# Designing a minibinder against translation initiation factor 6

The target was translation initiation factor 6 from an unclassified Candidatus Bathyarchaeota archaeon.

Target sequence: MTVILADIFGSPNIGVYCFACESWGAVPAGTTSKKRNNFAECLEVDVCEVSVASSNLLGIFLAGNSNGLALPKIIGEYELKTIKKSTSMNIEIMETEKTALGNLILANDHGALVDPTFSNSIIKKLEDLLQVEVVRGQISSFSYVGSLALATNKGVITHPLIRNNEREVIKNVLKVDVEPSTVNGGVPFIRSGLLATSRGAVTGPLTMGKELMVISQIMEL

Starting binder sequence: DFDFNLDGDGDAEISEVRLIIFVGSNEGSLTPEQIEAARKALNSPAFAKLDKSLRKDIRKLFERAQ

In silico complex, binder last:
Amino acid sequence: MTVILADIFGSPNIGVYCFACESWGAVPAGTTSKKRNNFAECLEVDVCEVSVASSNLLGIFLAGNSNGLALPKIIGEYELKTIKKSTSMNIEIMETEKTALGNLILANDHGALVDPTFSNSIIKKLEDLLQVEVVRGQISSFSYVGSLALATNKGVITHPLIRNNEREVIKNVLKVDVEPSTVNGGVPFIRSGLLATSRGAVTGPLTMGKELMVISQIMEL
Amino acid sequence: DFDFNLDGDGDAEISEVRLIIFVGSNEGSLTPEQIEAARKALNSPAFAKLDKSLRKDIRKLFERAQ
């Protein structure tokens, strides 16, 4: 079993400050080598140390899958260069006023669900970047679907109040089973407390009991 | 619901997440009431418990989202 508990800078909200997809990960500049190596070993991906928009909010700003990484238009030139050196994924700077892409995009290598207010032009660019179908949707009637769920190629964990029709959309688009839960002892914003790949998961240190069981079972860890 | 639940009895970690999600996800569409609620949350004792660099980053996100 490869589920570990970790904080970042004393915060249990590791998914706000860090990012992972099946092929790549990122942690804020200033993260200790020990913590970065633990994340890389657990998730079985290379982990880049980087800032985005001169900030540590990597999980807020980054979205992607194994095929591509979407970056906000406010990314710095040297930050972009750092990311480009760390991965062979396709990289797209999204020409949209929406900068918190991680809050708004839920993706794996099979499909993606996005905030319904993304334009058709941006959706087409995301489909080309991620190499999957991209569908507009909501989770628990909220549009910030990326904050409310975490997806791998093995499963999706979602906000506990997800509606049945929303579950069916995610299952049909992302092609994996969907399970409602919480992280960090009852926090319903799943992405905030969870980093995962098909090979391992890092969750916030307040995550306990049934939350850990769901992570292990639905992500097949 | 735009209630951040960031009063002094609130869990600082949950308040941090609610603020970041709400502010970051609604760039340019925050009402004056929501802006004031976010400003109060940023000046709360619960927010002050966060690491200095994280507080700075969250404030910057809020400034950009207005």

All structures and binding outcomes described here were predicted by computation, not measured.

## Contacts from helices 4 and 1

For the first mutant, K60L, computed binding was about the same as for the starting design. In binder helix 4, K60 had donated a hydrogen bond to the backbone of target S54, whereas leucine only grazed target A53. The bond apparently contributed little, perhaps because water could satisfy the same groups. The starting design remained the incumbent.

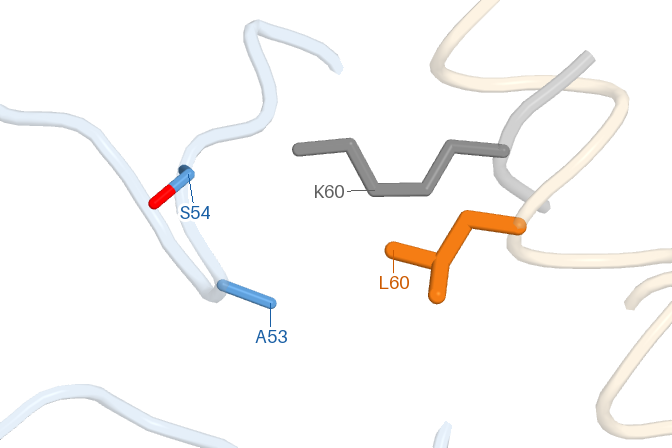
K60L beside target A53 and S54, with the old side chain in gray, the new one in orange and the target residues in blue. Only one of the repeated predictions is pictured each time, with dashes for its possible hydrogen bonds; the description keeps to bonds found in a majority of the models.

Following I20V, the binder was predicted to bind far more tightly. The smaller side chain, in helix 1, still rested against target V16 and I60, and its backbone gained a hydrogen bond to target N103. Elsewhere, binder E16 now packed against target N13, and binder D51 against target F9. Removing one carbon may have let the helix settle closer while preserving its hydrophobic contacts. This mutant became the incumbent.

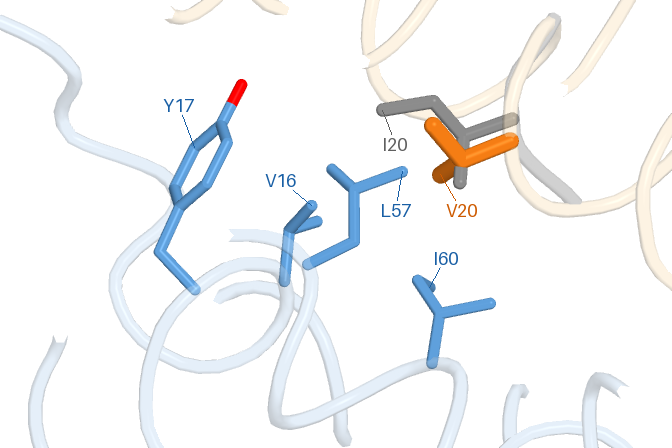
I20V with target V16, Y17, L57 and I60.

## The end of helix 1 and the adjoining loop

With E27M, predicted binding deteriorated sharply relative to the incumbent. In the binder's loop, E27 had lain against target T99 and hydrogen-bonded to both its backbone and its side chain. The mutant could not be placed reliably on the target, plausibly because methionine cannot replace the bonds of a carboxylate. E27 was retained.

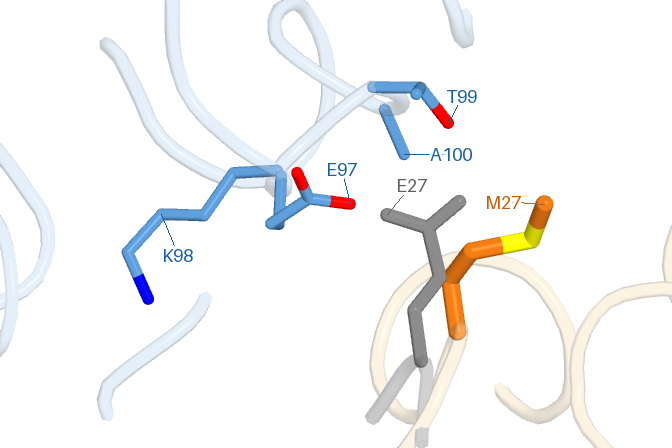
E27M laid onto the earlier design's pose, with target E97, K98, T99 and A100.

S25M rendered the binder far less potent in predicted binding. Binder S25, in helix 1, had hydrogen-bonded to target N103 while touching target Y144. Methionine removed the hydroxyl and added length, and either change could explain why no dependable complex emerged. The mutation was discarded.

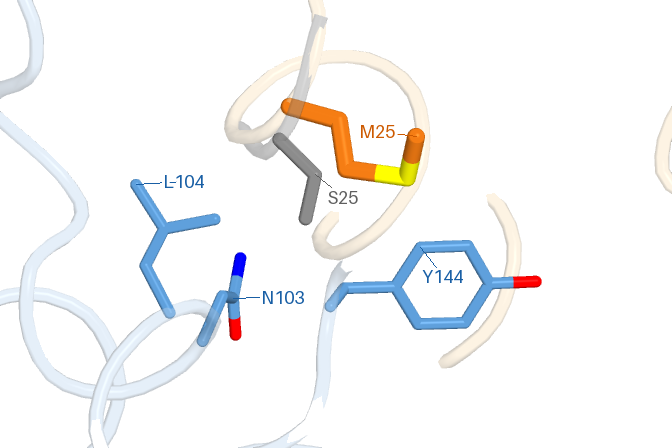
S25M with target N103, L104 and Y144.

The computation for S25Y gave much weaker binding than for the incumbent. Tyrosine has a hydroxyl, as serine does, but carries it at the far end of a bulky ring, probably too far out to reproduce the bond to target N103. The mutant's position on the target was uncertain, and it was set aside.

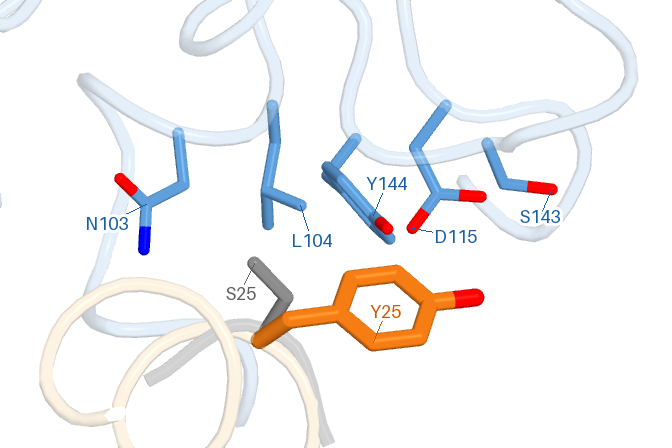
S25Y with target N103, L104, D115, S143 and Y144.

After S25N, the binder was expected to bind far less tightly. Asparagine kept the contact with target Y144 but, although polar, lost the hydrogen bond to target N103. Together, the replacements suggested that this site required both the small size of serine and the exact placement of its hydroxyl. S25 stayed.

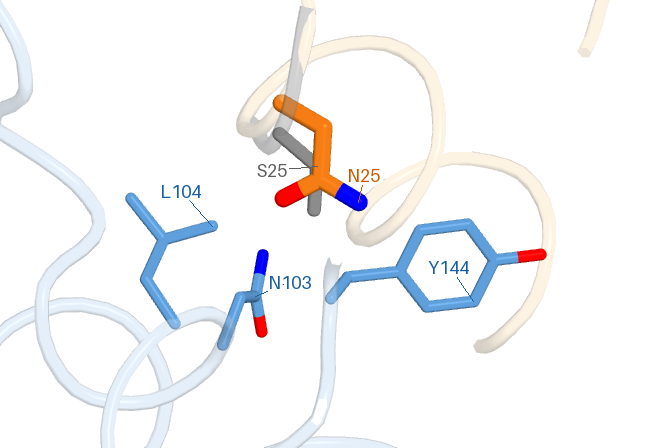
S25N with target N103, L104 and Y144.

## Helix 1 beside target F189

With R18E, predicted binding improved over the incumbent. Arginine and glutamate both lay against target F189, so the contacts did not explain the gain. Reversing the charge may have suited the local electrostatics, or the shorter side chain may have been easier to accommodate. The mutant, carrying I20V and R18E, became the incumbent.

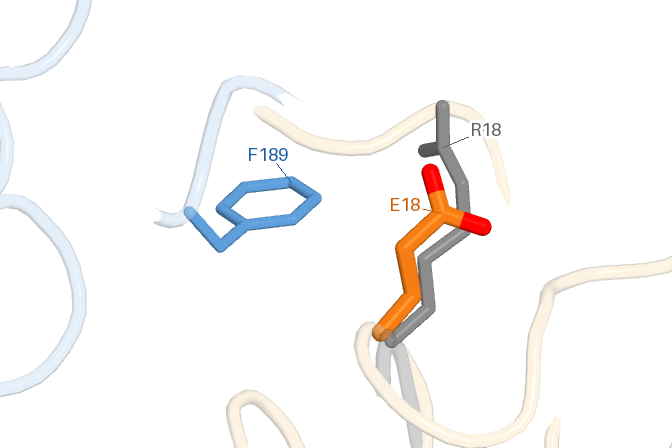
R18E with target F189.

## Helix 4 beside target I74 and T99

R64Y made the design a far weaker binder in the prediction. In the incumbent, R64 packed against target I74 and T99 and hydrogen-bonded to T99. Tyrosine merely brushed I74, and binder K60 lost a hydrogen bond to the backbone of target A53. A rigid ring apparently could not match the flexible reach of arginine, and the mutation was dropped.

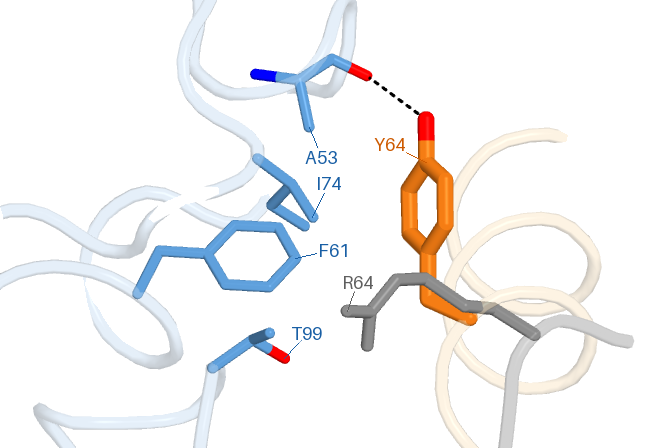
R64Y with target A53, F61, I74 and T99.

Much weaker binding was computed for R64H. Histidine made only glancing contact with target T99, without the hydrogen bond or the packing against target I74, and binder D57 no longer packed against target N56. Like tyrosine, it seemed unable to span the residues that arginine had bridged. R64 was kept.

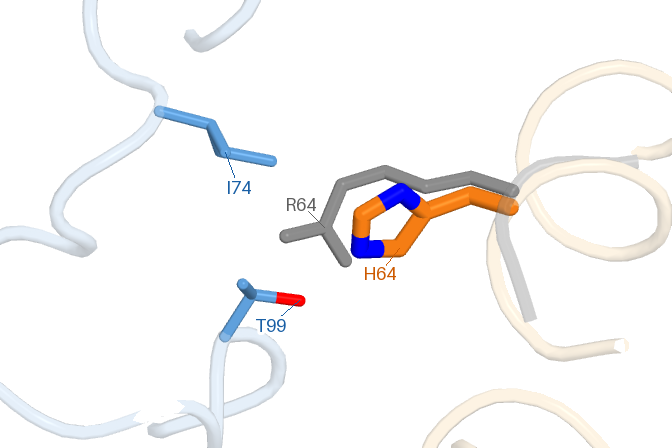
R64H with target I74 and T99.

## Hydrogen bonds from helices 1 and 4

Following E16D, the binder was predicted to hold the target far less tightly. Binder E16, in helix 1, had hydrogen-bonded to target S11, N13 and Y17 and packed against the latter two. Aspartate kept the charge, yet no trustworthy binding arrangement was found. Being one methylene shorter, it probably could not reach the same partners. The incumbent stood.

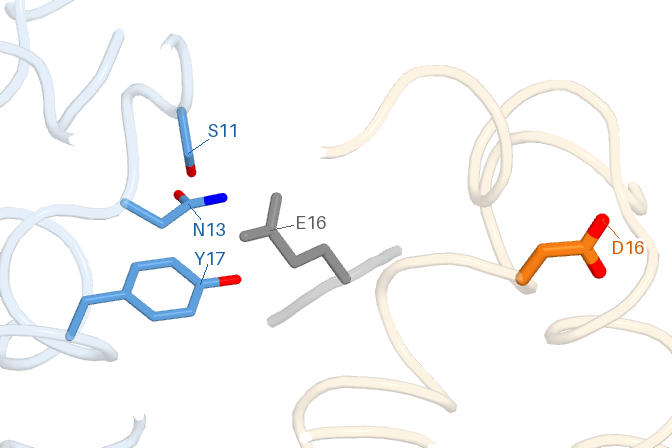
E16D laid onto the earlier design's pose, with target S11, N13 and Y17.

With D57T, modelled binding fell far below that of the incumbent. Binder D57, in helix 4, had nestled against the target loop at S55, N56 and L57, hydrogen-bonding to the backbone and side chain of N56. The threonine mutant had no well-defined placement. A neutral, branched side chain was presumably a poor substitute for the carboxylate, and D57 was retained.

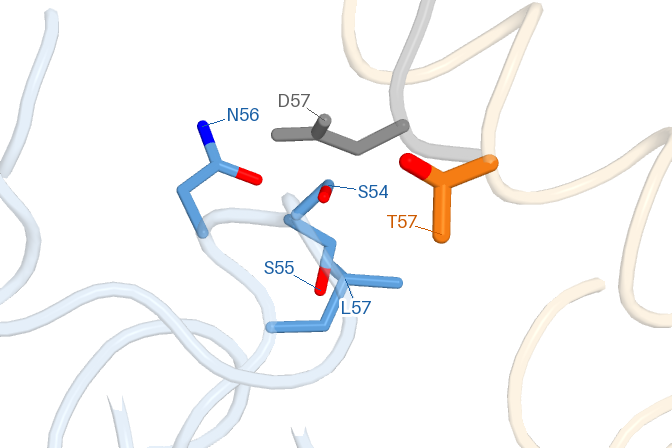
D57T with target S54, S55, N56 and L57.

## Hydrophobic contacts from helices 4 and 1

L61P left the binder with far lower predicted affinity. Binder L61 had covered target L57 and F61, and the mutant yielded no credible complex. Proline has less hydrophobic surface and lacks the backbone hydrogen that helical bonding needs, so it may have disturbed both the contact and helix 4 itself. It was not carried forward.

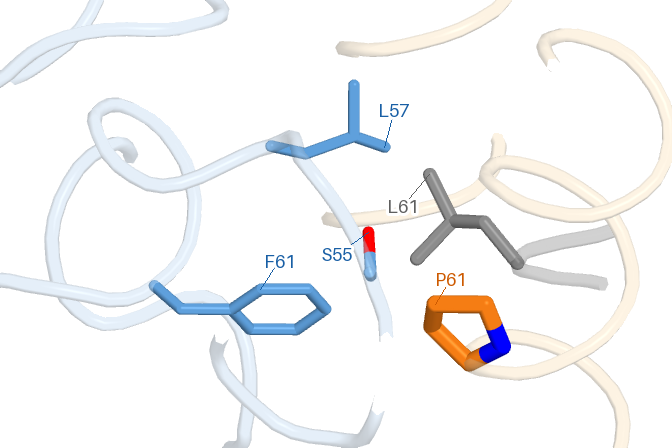
L61P with target S55, L57 and F61.

For V17I, the computation gave weaker binding. In binder helix 1, isoleucine touched target N13, F189 and S192, just as valine had, so the contacts alone did not account for the loss. The extra carbon may have crowded a space that was already filled. V17 stayed.

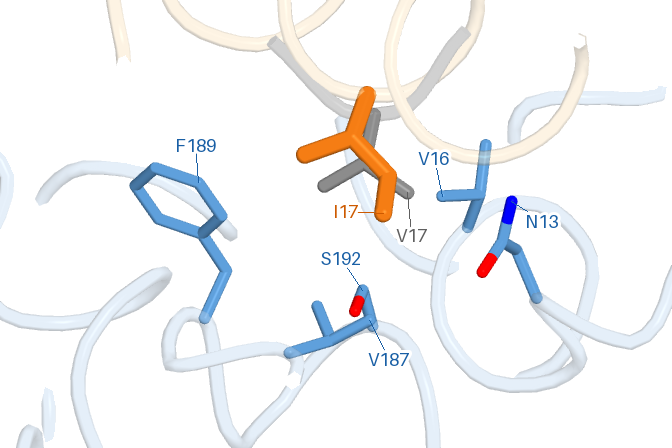
V17I with target N13, V16, V187, F189 and S192.

After V20W, the binder was expected to bind much less tightly. Binder V20 had fitted against target V16 and I60 with its backbone bonded to target N103, but the tryptophan mutant could not be positioned with any certainty. Valine, isoleucine and tryptophan fared progressively worse as size increased, suggesting that there was little room here. V20 was kept.

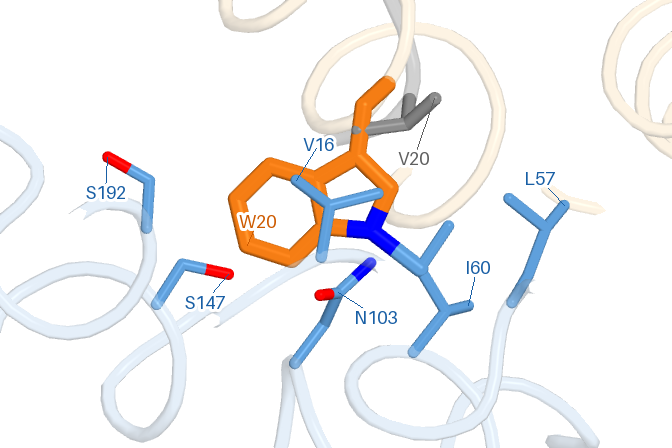
V20W with target V16, L57, I60, N103, S147 and S192.

With I21F, predicted binding declined relative to the incumbent. Binder I21, in helix 1, had packed against target Y144, S147 and F189. Phenylalanine kept S147 and F189 and reached target V16, I60, N103, R191 and S192, but lost Y144. The wider contact may have reflected crowding, or failed to make up for leaving Y144. The incumbent was unchanged.

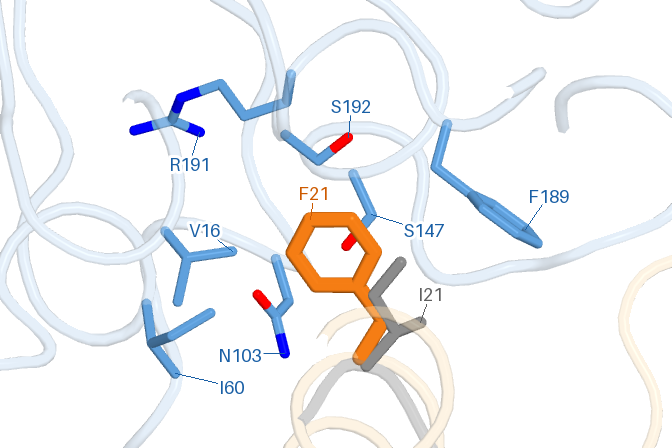
I21F with target V16, I60, N103, S147, F189, R191 and S192.

## The interface as a whole

The best design carried I20V and R18E and was predicted to bind far more tightly than the starting design.

Final binder sequence: DFDFNLDGDGDAEISEVELVIFVGSNEGSLTPEQIEAARKALNSPAFAKLDKSLRKDIRKLFERAQ

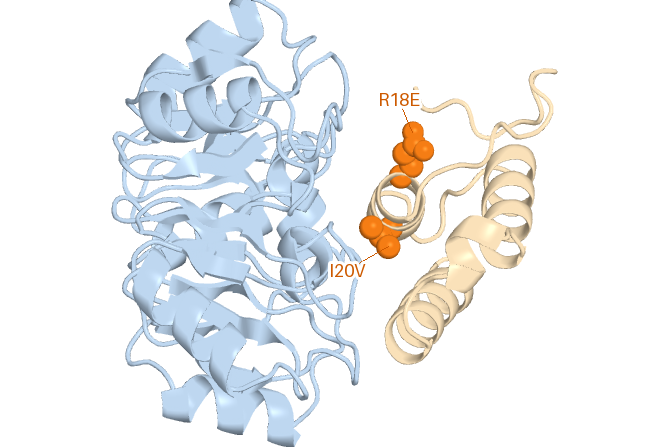
The whole final complex, with the target in pale blue, the binder in pale orange and the side chains changed by I20V and R18E as orange spheres.

The predictions favored compact aliphatic side chains along binder helix 1: valine at 17 against target F189 and S192, valine at 20 against target V16 and I60, and isoleucine at 21 against target Y144, S147 and F189. In helix 4, L61 supplied hydrophobic contact with target L57 and F61, although it was compared only with proline.

They also favored polar side chains with particular reach: binder E16 for target S11, N13 and Y17, binder S25 for target N103, binder E27 and R64 for target T99, and binder D57 for target N56. Glutamate was preferred to arginine at binder position 18, while position 60 accepted leucine about as well as lysine.

The changes to avoid in the binder, according to the predictions, were extra bulk at 17, 20, 21 or 25, a shorter acid at 16, loss of the carboxylate at 27 or 57, a ring at 64, and proline at 61.